The target is a DUF4286 family protein from a Chitinophagaceae bacterium.

Target sequence: MIVYNITMQVSWAVHVAWRQWLADEYLPAILATGLFTHYQLVRVMEVDEEEGATYAMQLYSSDIQTFREFRNSHLPGLQNIERNLWGDNVFSFNSLMEVIN

Starting nanobody, numbered sequentially rather than by an antibody scheme: EVQLVESGGGLVQPGGSLRLSCTTSTSFSNIIVIGWYRQAPGKQRELVASITSSGGTLYADSMKGRFTISRDNARNTVFLEMNNLTTEDTAVYYCNAYVRVSESQGEAYWGQGTQVTVSS

All structures and changes in binding described here are predictions, and none has been measured.

The first round, p.Glu107Arg in the binder's CDR3, is predicted to be harmful. Glu107 rests against His38 on a target strand, whereas arginine only grazes His38 and Thr37. A long, positively charged side chain may sit poorly beside the histidine. The starting design remains the running best.

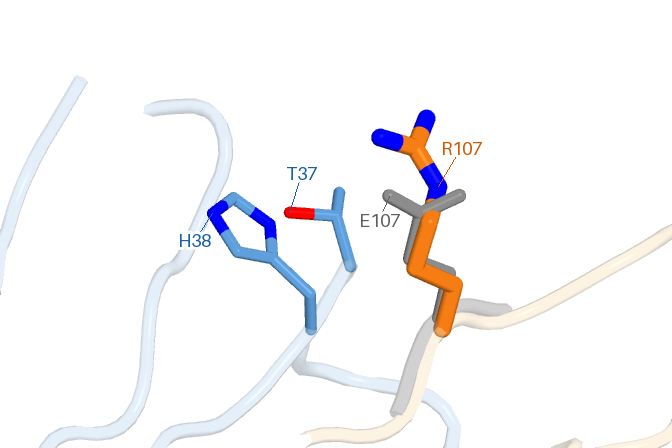
Binder mutation p.Glu107Arg near target Thr37 and His38, with the old side chain gray, the new one orange and target residues blue. Each close-up shows one of several predicted models, with close polar atoms joined by dashes; the text counts only contacts that most of the models share.

With p.Ile32Val in CDR1, the modelled interface improves greatly. Isoleucine contacts target Pro28, Leu31 and Tyr39. Valine, one carbon smaller, keeps the two helix residues and gives up Tyr39, while binder Ser104 gains contact with target Leu41. The shorter hydrophobic group may let the binder settle more closely. This variant becomes the running best.

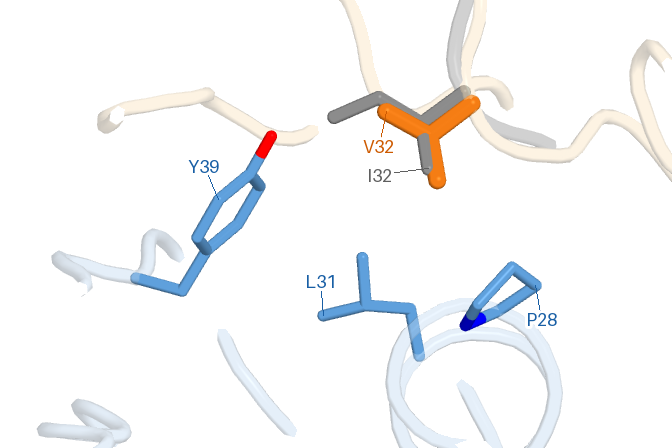
Binder mutation p.Ile32Val with target Pro28, Leu31 and Tyr39.

Predicted binding is much weaker after p.Tyr98Leu in CDR3. Tyrosine lies against target Leu31 and Phe36 and hydrogen-bonds to the Phe36 backbone; leucine retains only Leu31. Binder Val33 also loses target Pro28. Gains elsewhere, including a hydrogen bond from binder Gln105 to target Gln40, apparently do not compensate, and Tyr98 stays.

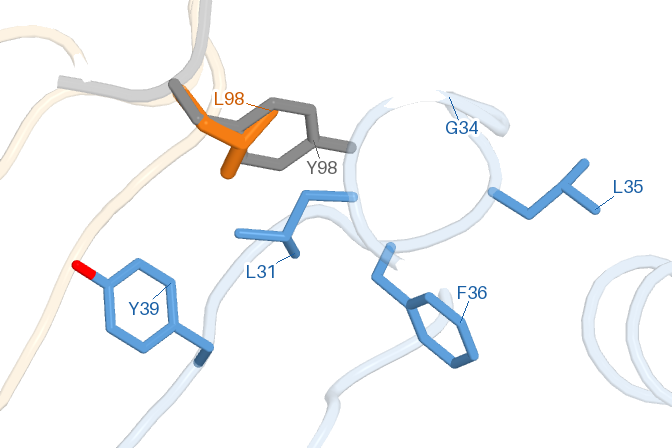
Binder mutation p.Tyr98Leu with target Leu31, Gly34, Leu35, Phe36 and Tyr39.

The CDR3 mutation p.Ala108Val is computed to be strongly unfavorable. Alanine nestles against target Thr37, and their backbones share a hydrogen bond. With valine the binder shifts, and the residue meets target Ala32 and Gly34 instead. Branching probably leaves too little room for the backbones to pair, so the mutation is dropped.

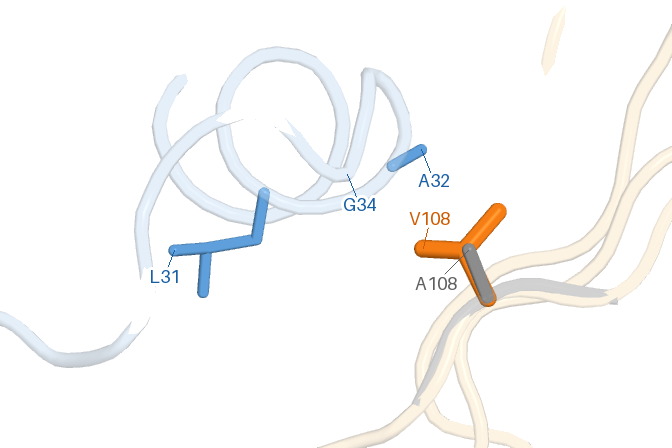
Binder mutation p.Ala108Val with target Leu31, Ala32 and Gly34, the old binder overlaid on the new pose.

Next, p.Thr52Ser/p.Tyr98Asn, in CDR2 and CDR3, gives stronger predicted binding. Serine preserves threonine's contact with target Pro28. Asparagine keeps target Leu31 but loses Phe36, while binder Val32 adds target Leu27 and Tyr39 and binder Val33 adds target Ala32. Smaller side chains may help CDR1 seat itself, but leucine at 98 produced similar contacts, so these do not fully explain the gain. Neither mutation can be credited alone, and both enter the running best.

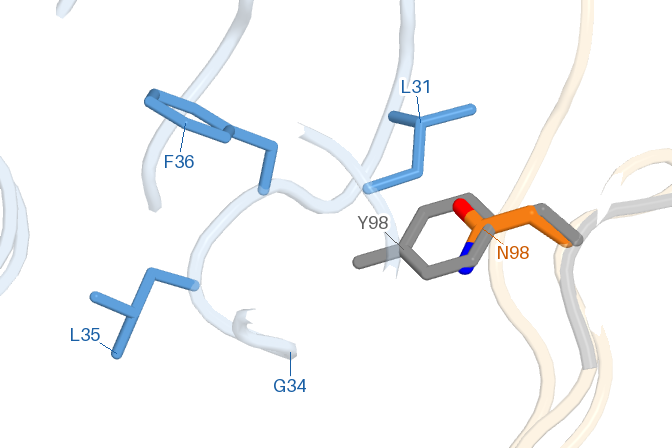
Binder mutation p.Tyr98Asn with target Leu31, Gly34, Leu35 and Phe36.

The modelled interface deteriorates sharply with p.Asn98Trp/p.Gly106Leu, both in CDR3. Previously, Asn98 touches target Leu31 and Gly106 forms a backbone hydrogen bond with target Tyr39. The variant cannot be placed reliably on the target, so its contacts are unknown. Added bulk at either site could be responsible, and the pair is discarded.

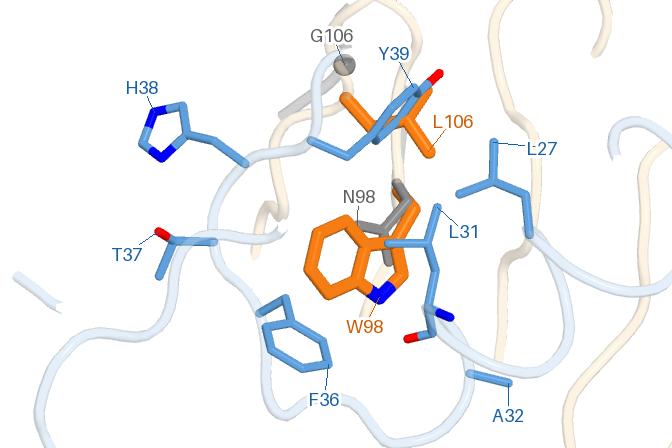
Binder mutations p.Asn98Trp/p.Gly106Leu overlaid on the earlier pose, with target Leu27, Leu31, Ala32 and Phe36 to Tyr39.

In CDR1, p.Val32Gly is predicted to be very harmful. Valine covers a hydrophobic patch formed by target Leu27, Pro28, Leu31 and Tyr39. Glycine makes no lasting contact, and neighboring binder Val33 loses Pro28. Trimming isoleucine helped, but the patch seems to need a nonpolar side chain to fill it. Val32 is retained.

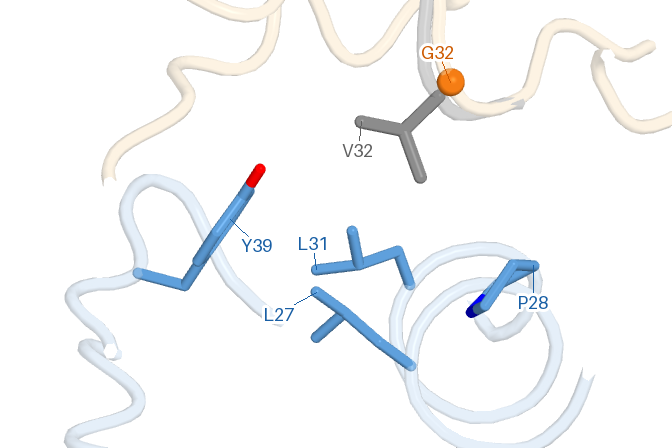
Binder mutation p.Val32Gly with target Leu27, Pro28, Leu31 and Tyr39.

At the adjacent position, p.Val33Tyr makes predicted binding far weaker. Valine fits against Pro28, Leu31 and Ala32 of the target helix, whereas the tyrosine variant has no dependable binding arrangement. The ring is probably too large for this spot, and valine stays.

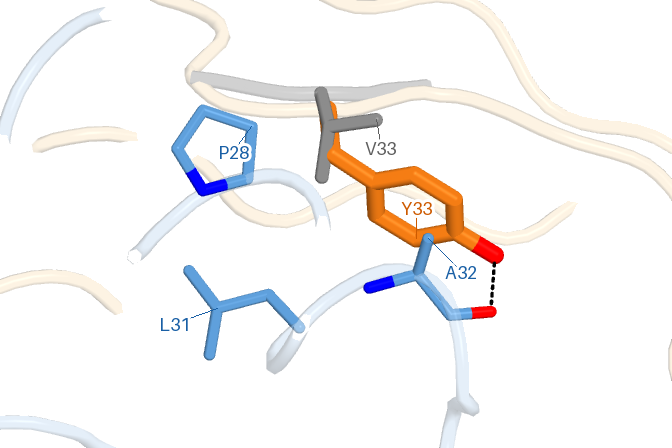
Binder mutation p.Val33Tyr with target Pro28, Leu31 and Ala32.

The CDR2 mutation p.Ser50Ala is predicted to be harmless. Both residues merely brush target Ala32, suggesting that the hydroxyl contributes little. Binder Ser54 picks up target Asp24 without evident benefit, and the running best is unchanged.

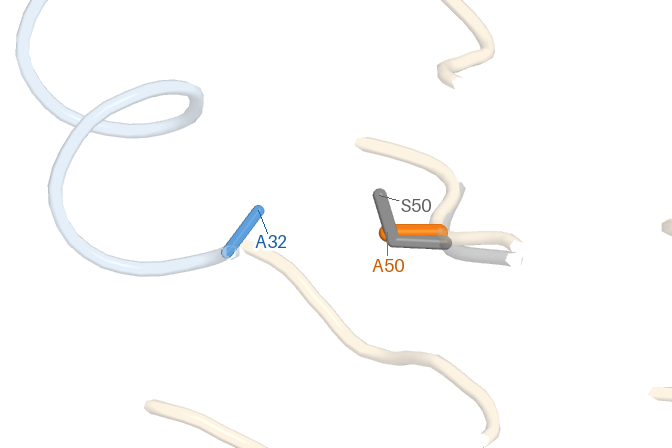
Binder mutation p.Ser50Ala with target Ala32.

Back in CDR3, p.Gly106Arg is computed to be highly unfavorable. Glycine pairs its backbone with target Tyr39, but with arginine the position of the whole binder becomes uncertain. This single change suggests little room for a large side chain where the backbones meet, which could also account for the earlier leucine-containing variant. Gly106 is kept.

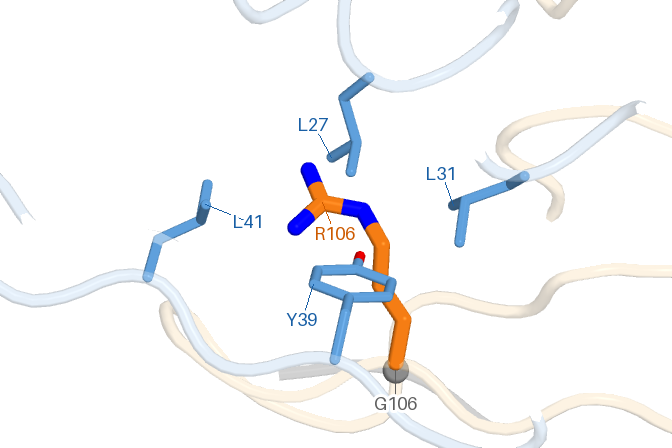
Binder mutation p.Gly106Arg overlaid on the earlier pose, with target Leu27, Leu31, Tyr39 and Leu41.

With p.Ser50Trp/p.Gln105Thr, in CDR2 and CDR3, the modelled interface deteriorates. Tryptophan reaches target Ala29 and Ala32, and threonine maintains glutamine's contact with target Gln40. Binder Asn98 gains a hydrogen bond to the target Leu31 backbone, but framework residues Tyr37 and Trp110 both lose target Gly34. The large ring may lever the framework away, although the two mutations are not separated. Neither is adopted.

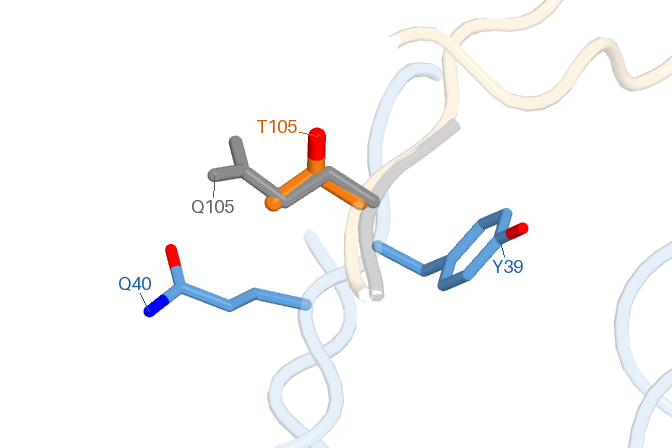
Binder mutation p.Gln105Thr with target Tyr39 and Gln40.

Predicted binding is essentially unchanged by p.Ser104Trp in CDR3. Both residues touch target Leu41 and form a backbone hydrogen bond with it. That bond needs no particular side chain, which may explain the tolerance. The running best keeps serine.

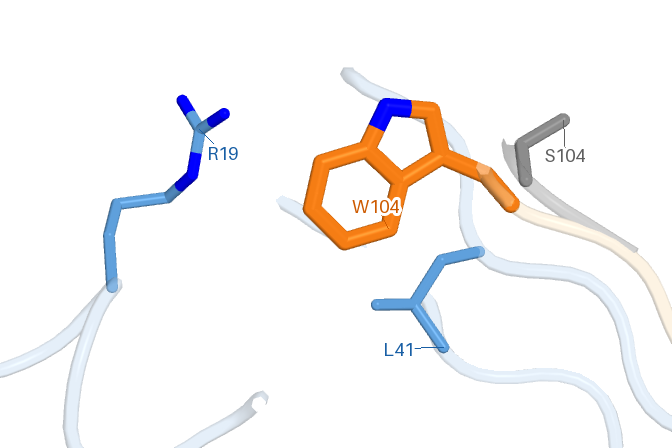
Binder mutation p.Ser104Trp with target Arg19 and Leu41.

Combining that change with one in CDR2, p.Leu58Tyr/p.Ser104Trp, is also computed to be neutral. Leucine scarcely reaches target Ala32, while tyrosine meets Pro28, Ala29 and Ala32. Trp104 now adds target Leu22 and Ala23, and binder Ser54 hydrogen-bonds to the target Asp24 backbone. However, binder Val32 loses target Tyr39. The broader footprint brings no net gain and is not carried forward.

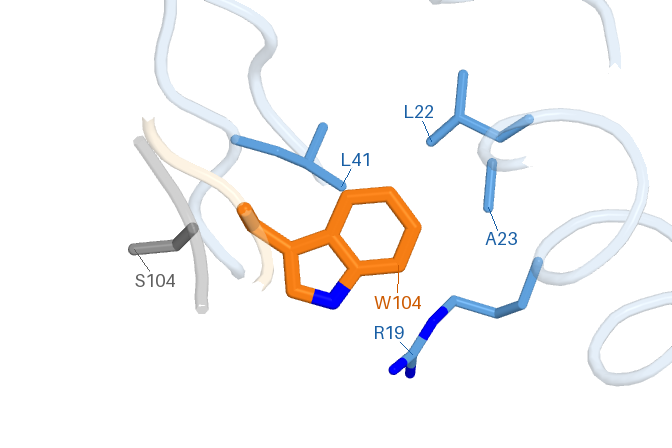
Binder mutation p.Ser104Trp with target Arg19, Leu22, Ala23 and Leu41.

The CDR3 pair p.Asn98Asp/p.Glu107Lys weakens predicted binding. Residue 98 still touches target Leu31 and residue 107 still touches target His38, so the contacts offer no explanation. A negative charge beside the leucine could be costly, as could a positive one at 107, in line with the arginine result. Both are left out.

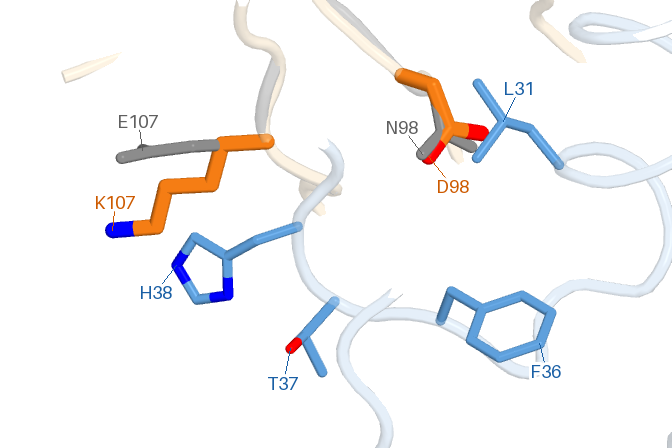
Binder mutations p.Asn98Asp/p.Glu107Lys with target Leu31, Phe36, Thr37 and His38.

In CDR1 and CDR2, p.Val33Tyr/p.Ser50Tyr is predicted to be severely harmful. Tyr33 keeps target Leu31 and Ala32 and hydrogen-bonds to the Leu31 backbone, but loses Pro28. Tyr50 makes fuller contact with Ala32 than serine does. In the framework, Tyr37 gains a hydrogen bond to the target Gly34 backbone, while Trp110 loses that residue. Tyr33 was very unfavorable alone and may suffice to explain the outcome. The running best stands.

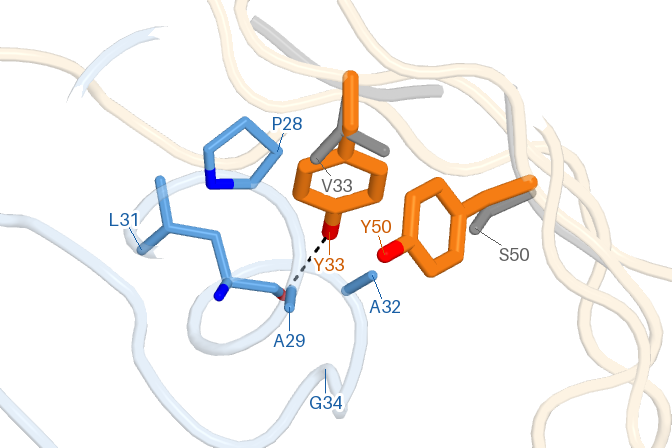
Binder mutations p.Val33Tyr/p.Ser50Tyr with target Pro28, Ala29, Leu31, Ala32 and Gly34.

The modelled interface holds steady with p.Glu107Gln in CDR3. Glutamine has nearly the shape of glutamate and likewise rests against target His38. A negative charge thus appears dispensable here, even though both variants with a positive one fared worse. Glu107 remains.

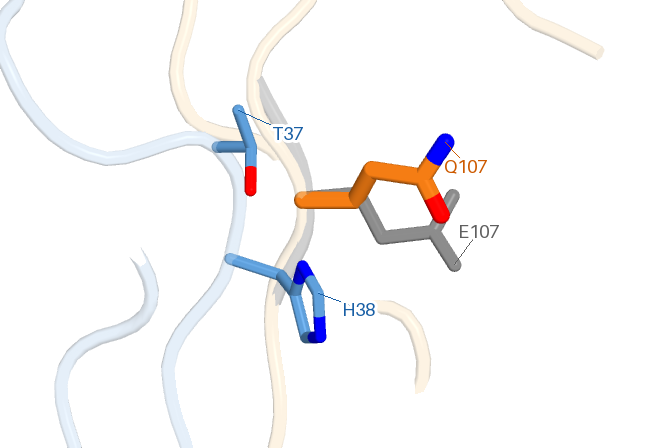
Binder mutation p.Glu107Gln with target Thr37 and His38.

The best design overall carries p.Ile32Val/p.Thr52Ser/p.Tyr98Asn. Its predicted binding is much stronger than that of the starting nanobody, and its interface is modelled with confidence.

Final sequence: EVQLVESGGGLVQPGGSLRLSCTTSTSFSNIVVIGWYRQAPGKQRELVASISSSGGTLYADSMKGRFTISRDNARNTVFLEMNNLTTEDTAVYYCNANVRVSESQGEAYWGQGTQVTVSS

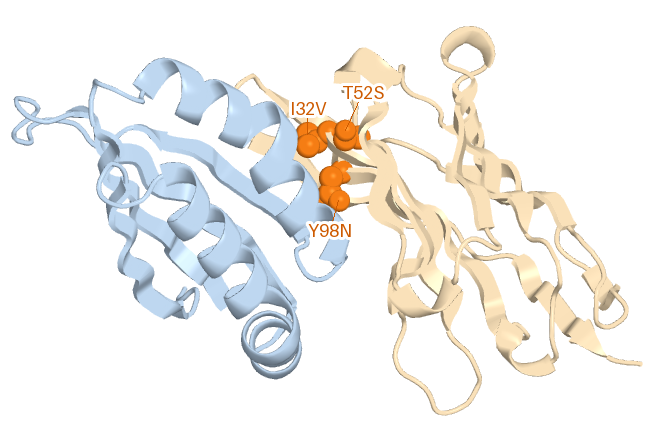
The final complex, with the target pale blue, the binder pale orange and side chains that differ from the start as orange spheres.

The predictions favor compact hydrophobic side chains against the target helix. Valines at binder positions 32 and 33 together cover target Leu27, Pro28, Leu31 and Ala32, plus nearby Tyr39. Isoleucine and glycine at 32, and tyrosine at 33, do much less well. Binder Ser52 and Asn98 are favored as a pair, while leucine at 98 is best avoided. Framework Tyr37 and Trp110, neither varied, meet target Gly34, and variants with aromatic residues at binder position 50 disturb these contacts.

Along the target strand, the predictions favor preserving the backbone hydrogen bonds from binder residues 104, 106 and 108 to target Leu41, Tyr39 and Thr37. That means keeping glycine at 106 and alanine at 108, though 104 accepts serine or tryptophan. Binder position 107, beside target His38, suits glutamate or glutamine better than a positive charge. Overall, the models favor a close fit at the helix and strand, and extra bulk that merely widens the footprint brings no predicted gain.